Biochemist: How does a binder grip a surface where greasy side chains lie among charged groups and backbone that needs hydrogen-bond partners? That is the problem posed by [ribosomal protein bS18]-alanine N-acetyltransferase from unclassified Elusimicrobiota.

The target sequence is: MKLQFLPLHHSQVNEVLEIERLSFPEPWSQEMLEREITLMISHFYVAVLENRVVGYGGYWHINDEAHIVNLAVHPDFRSRGYGRALLEFLIRLMESQGVCKAFLEVRKSNLRAQKLYESLGFRVTGMRPNYYNNKEDAILMEKSLTLCTK

The starting minibinder, of 91 residues, is: MSLLEMFDGDPEALREFFKELLEEFKEEYRKNKKFRENRKLRILYDLLEIIVSNRYPSDRLIEAFERLYNEVIEQSDDDDADDAILILLRL

In silico complex, binder last:
């Protein structure tokens, strides 16, 4: 079936929050998610299949950088390439905006996400100890984007 | 002379610095139409809202704020349009 990527809209907030609660030990609040709709720097998208939100993700565009803030797929829809498709879409959007570097943090234990990021050209650049509330380390990754003029 | 260097070892002081700056931005946003119309100042305002919120900002986000702040300072030698930027020059 055809996967679509749409900007986050208020009507989708509850579906995104459901995925957050299923995906993360400390999910975003409704207030945090709704802020992404109004922030000028935010490019936050939902992945939709047959009118159902199956994933979401976004980044903050600051200067010539993109700071990926979230990326998740509903557990029932994982392993179908939707996470990769969403991330590829976001990268193409970053490129269209002249972004030079993309950054993210990921849990050290989340090897599946790290592998996905590496397959799309992200590389590990460091680690932030005890970054998450359960004191798990964050792996820092970055990607250089090829359309950068500076 | 970076913000991270100025507040090294004192994250609470850094947080208070950003909170105070955000309050100044809110006042300027409310009273100054040229501030509201300046895209880079609006982006700085968004960054301050993110940084001050209860999520701890990454060092890269603080560095991105500082780079944009310095760009605004360096490019602002205008007349009346830059009154809002004077807040930044006092930092």

Structural biologist: All the structures and binding outcomes here are computer predictions, not measurements. Each mutant is made from and compared with the reference, the best binder so far.

Biochemist: What does L47P+L61I+A64L do?

Structural biologist: It scores far below the reference. Originally, binder L47 and A64 rest against target I62, and binder L61 against target W60; the mutant has no reliable placement. Proline may disrupt binder helix 4, though any of the mutations could contribute.

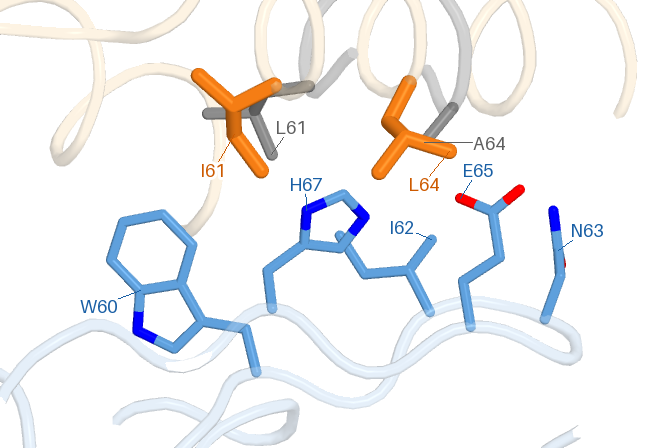
A64L and L61I are shown with old side chains gray, new ones orange, and target residues including W60 and I62 blue. Each close-up shows one of several predicted models, with close polar atoms joined by dashes; the text goes by what most predictions agree on, which may be fewer bonds.

Biochemist: And R42L+R55F+A64Y?

Structural biologist: A predicted loss, with no convincing bound arrangement. In the reference, binder R42 leans on target M40, while binder R55 has no steady partner. Tyrosine may be too bulky where alanine meets target I62 and N63.

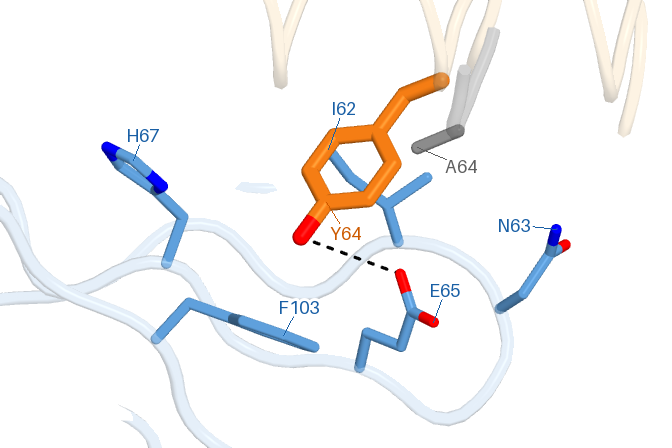
A64Y appears with target I62, N63, E65, H67 and F103.

Biochemist: What about R42N+A64P?

Structural biologist: It is predicted to be tolerated, scoring about level, so the reference stays. Binder N42 still touches target M40, while P64 only grazes the target. Binder R60 loses its salt bridge to target E142, perhaps offset by new contacts from binder R55 and Y56.

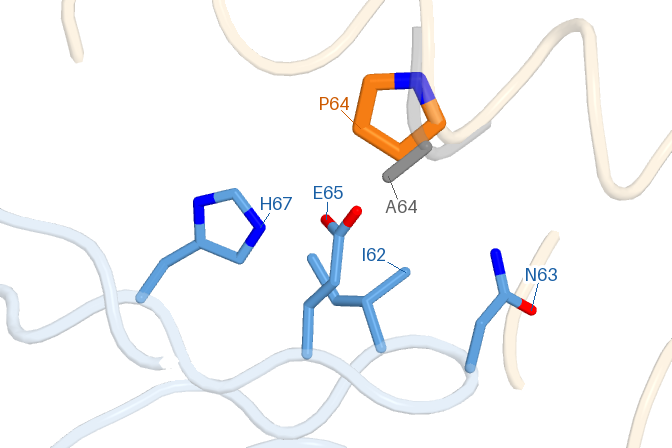
A64P is drawn with target I62, N63, E65 and H67.

Biochemist: How does R42T+D46M+E71S fare?

Structural biologist: It is computed to be highly unfavorable and cannot be placed confidently. Binder D46 normally hydrogen-bonds to the backbone of target M40. Methionine is a poor substitute for that carboxylate, which may explain part of the loss.

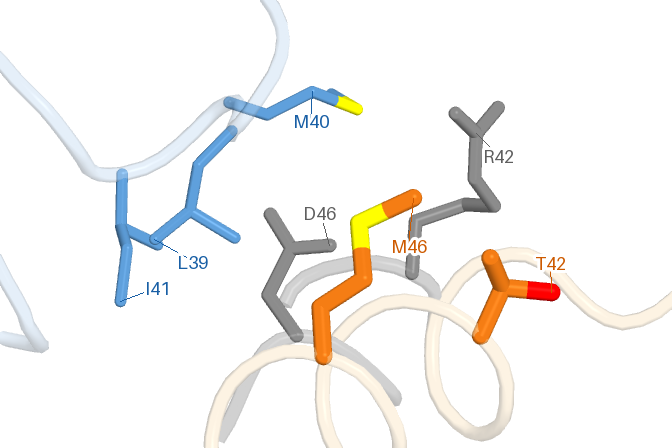
D46M and R42T are shown with target L39, M40 and I41.

Biochemist: And R39Q+R55K+A64E?

Structural biologist: It is predicted to bind more weakly, and its position is uncertain. The original binder R39 lies against target M40. Glutamate at binder position 64 would bring negative charge near target E65, a possible repulsion.

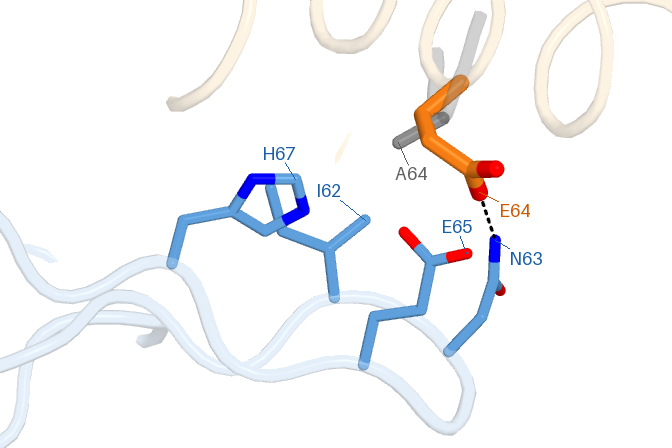
A64E appears with target I62, N63, E65 and H67.

Biochemist: What happens with D46F+D59W+L61M?

Structural biologist: A large predicted loss, without a dependable pose. Phenylalanine cannot reproduce binder D46's hydrogen bond. The other mutations alter residues that brush target R128 and press on target W60, so blame may be shared.

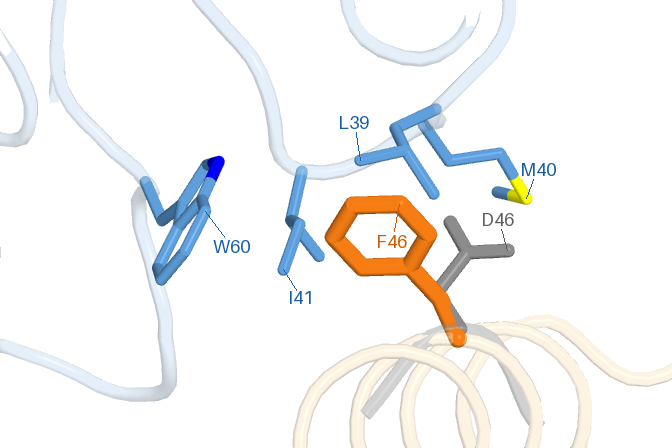
D46F, overlaid on the earlier design's pose, is shown with target L39, M40, I41 and W60.

Biochemist: And D46F+S53W+L68N?

Structural biologist: It also scores far below the reference, and no clear complex emerges. Binder S53 and L68 originally only skim target R35 and N63, respectively. Suspicion again falls on D46F, though no mutant isolates it.

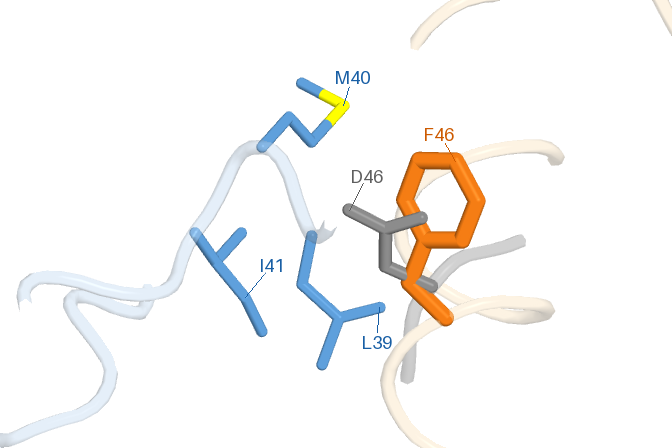
D46F is drawn with target L39, M40 and I41.

Biochemist: What does I50V+N54M+I62V give?

Structural biologist: A predicted gain, making it the new reference. Binder V50 keeps isoleucine's contacts with target L39 and W60, while binder M54 and V62 have no steady target partners. Binder D46 adds a hydrogen bond to target I41's backbone, and binder L61 reaches target H67. The smaller valine may let the helices settle closer.

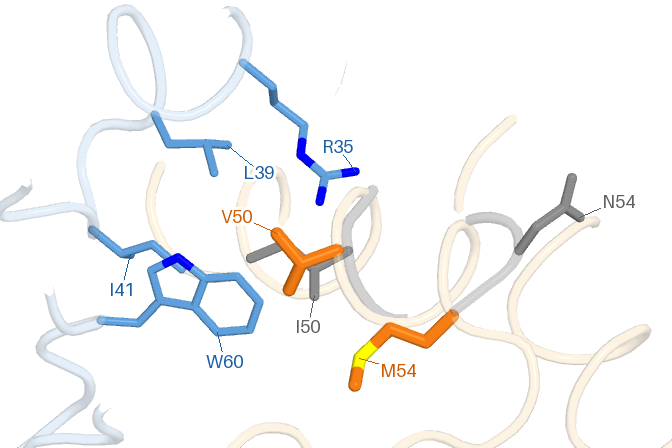
I50V and N54M appear with target R35, L39, I41 and W60.

Biochemist: How about D46V+L47I+R67K?

Structural biologist: It is computed to be unfavorable. Binder V46 nestles against target L39, M40 and I41 but loses the backbone hydrogen bonds, suggesting that greasy contact cannot replace them. Binder I47 still meets target I62, and binder position 67 switches its salt bridge from target E65 to D64.

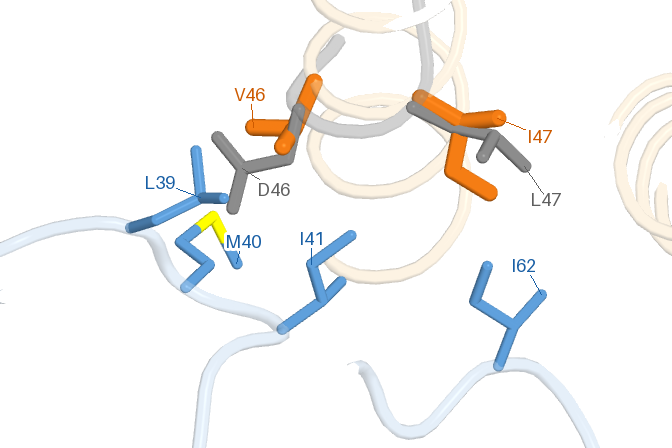
D46V and L47I are shown with target L39, M40, I41 and I62.

Biochemist: And R39I+V50P?

Structural biologist: It is predicted to bind much more weakly. Both positions keep their partners, yet binder D46 lets go of target I41, and binder R60 loses its bridge to target E142. Proline, lacking an amide hydrogen, may distort helix 4.

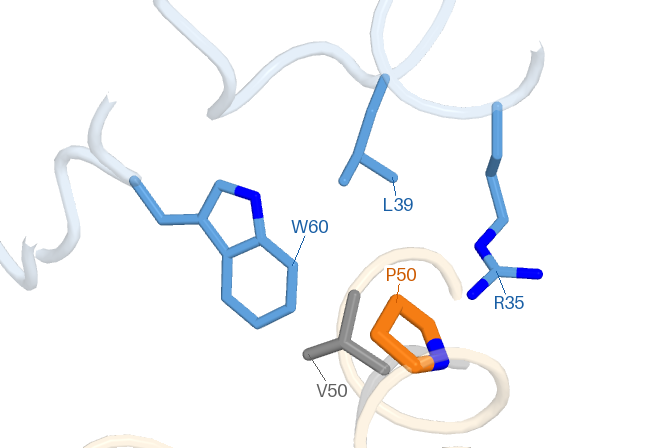
V50P appears with target R35, L39 and W60.

Biochemist: What of L47D+Y56E+L68I?

Structural biologist: It is predicted to be severely damaging, with no trustworthy placement. L47D puts a charge where leucine covers target I62, probably a costly burial. Binder Y56 and L68 touch the target only lightly in the reference.

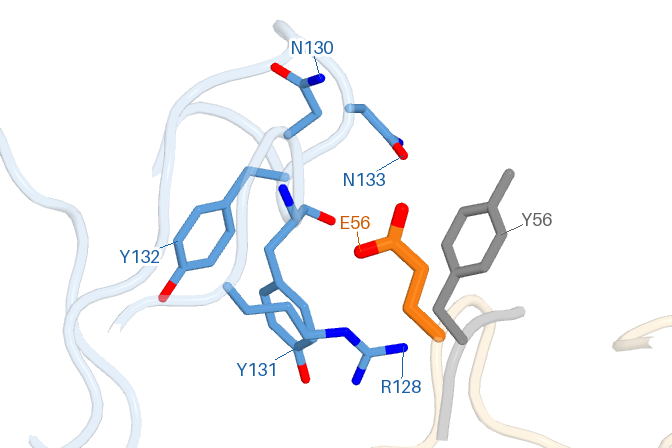
Y56E, overlaid on the earlier design's pose, is drawn with target R128, Y131 and Y132.

Biochemist: And R39E+V50A+L68R?

Structural biologist: It scores far below the reference. Binder E39 loses target M40, and binder A50 keeps target W60 but not L39. Binder I43 and D46 also release target I41. Alanine may be too small here, though the charge reversal could matter too.

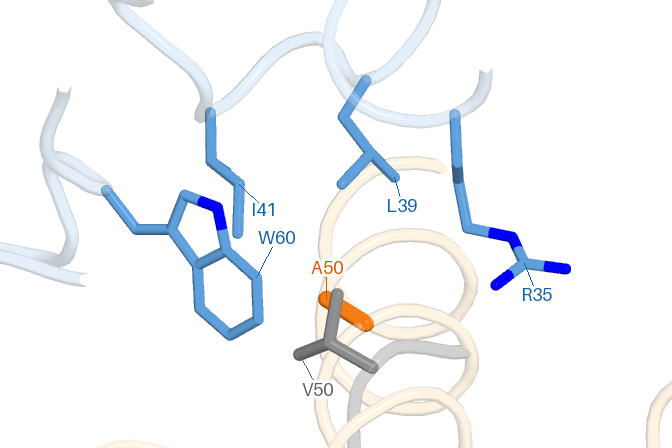
V50A is shown with target R35, L39, I41 and W60.

Biochemist: What does F17Y+L86D do?

Structural biologist: It is predicted to be neutral and is not kept. Neither position steadily contacts the target before or after, which fits that result.

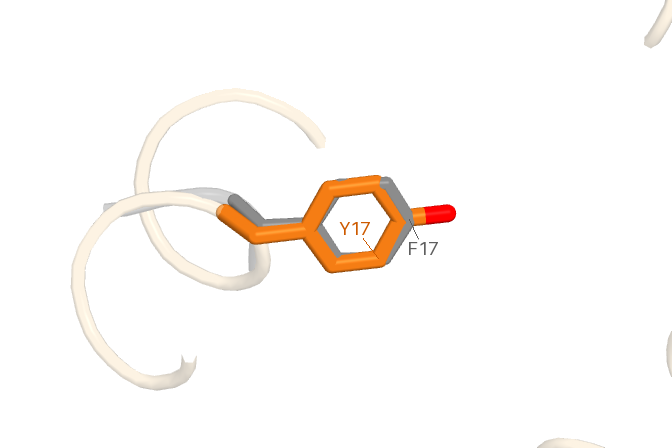
F17Y is shown with no target residue close enough to draw.

Biochemist: How does I43S+A64S fare?

Structural biologist: It is predicted to bind more tightly and becomes the reference. Binder A64 makes only glancing contact in the previous reference, whereas S64 rests on target I62 and hydrogen-bonds to target E65 and H67. That small hydroxyl plausibly outweighs the packing on target I41 that I43S largely gives up.

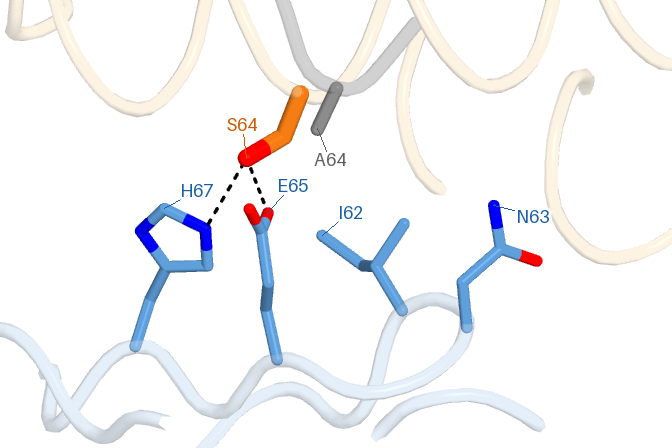
A64S appears with target I62, N63, E65 and H67.

Biochemist: And P11E+P57I+R60P?

Structural biologist: It is predicted to be advantageous and is carried forward. Binder P57 only brushes target R128, but I57 hydrogen-bonds through its backbone to target Y131. Binder P60 retains contact with target F103 while giving up target H67 and E142, and binder E11 hardly reaches the target. Binder R55 and Y56 now engage target E26, although binder V50 leaves target L39. Relocating the proline may reshape the loop.

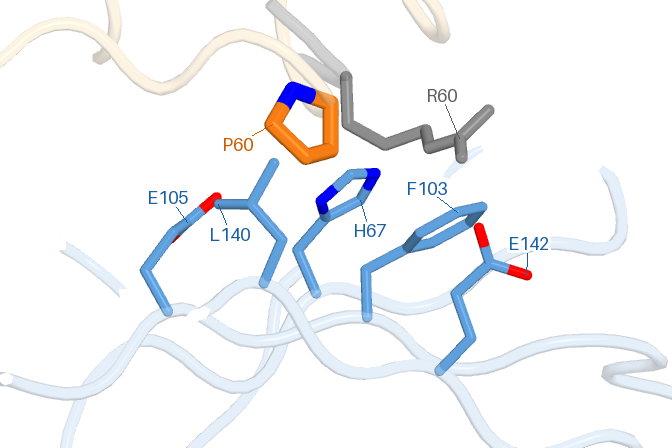
R60P is drawn with target H67, F103, E105, L140 and E142.

Biochemist: Which design is best overall?

Structural biologist: The one combining I50V+N54M+I62V, I43S+A64S and P11E+P57I+R60P. It scores far above the start, with a confidently predicted interface.

Its sequence is: MSLLEMFDGDEEALREFFKELLEEFKEEYRKNKKFRENRKLRSLYDLLEVIVSMRYISDPLVESFERLYNEVIEQSDDDDADDAILILLRL

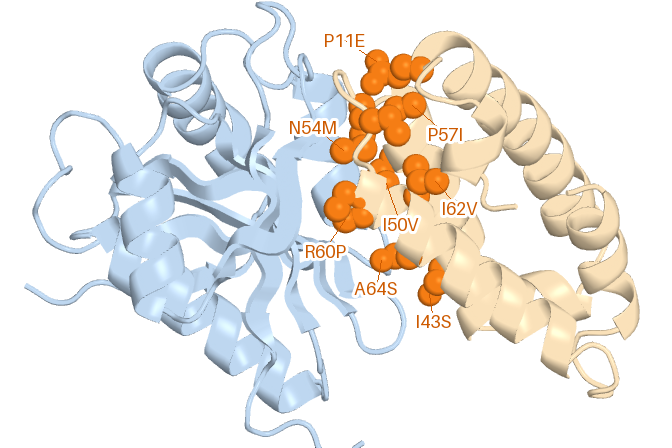
The whole final complex shows the target in pale blue and the binder in pale orange, with side chains that differ from the start as orange spheres.

Biochemist: So what does this target want from a binder?

Structural biologist: The predictions favor hydrophobic packing secured by small polar groups, though the mutations come in sets, so individual roles are inferred. On helix 4, that means aspartate at 46 to bond with the backbone of target M40 and I41, leucine at 47 against target I41 and I62, and valine at 50 on target W60. Binder R39 and R42 cover target M40.

In the loop, binder M54 now meets target W60, while the aromatic Y56 lies against target E26, Y131 and Y132. On helix 5, the predictions favor proline at 60 on target F103, leucine at 61 on target W60 and H67, serine at 64 bonding to target E65 and H67, and arginine at 67 pairing with target E65.

They disfavor mutants with hydrophobic replacements at binder position 46, proline at 47 or 50, aspartate at 47, alanine at 50, or a bulky or acidic side chain at 64.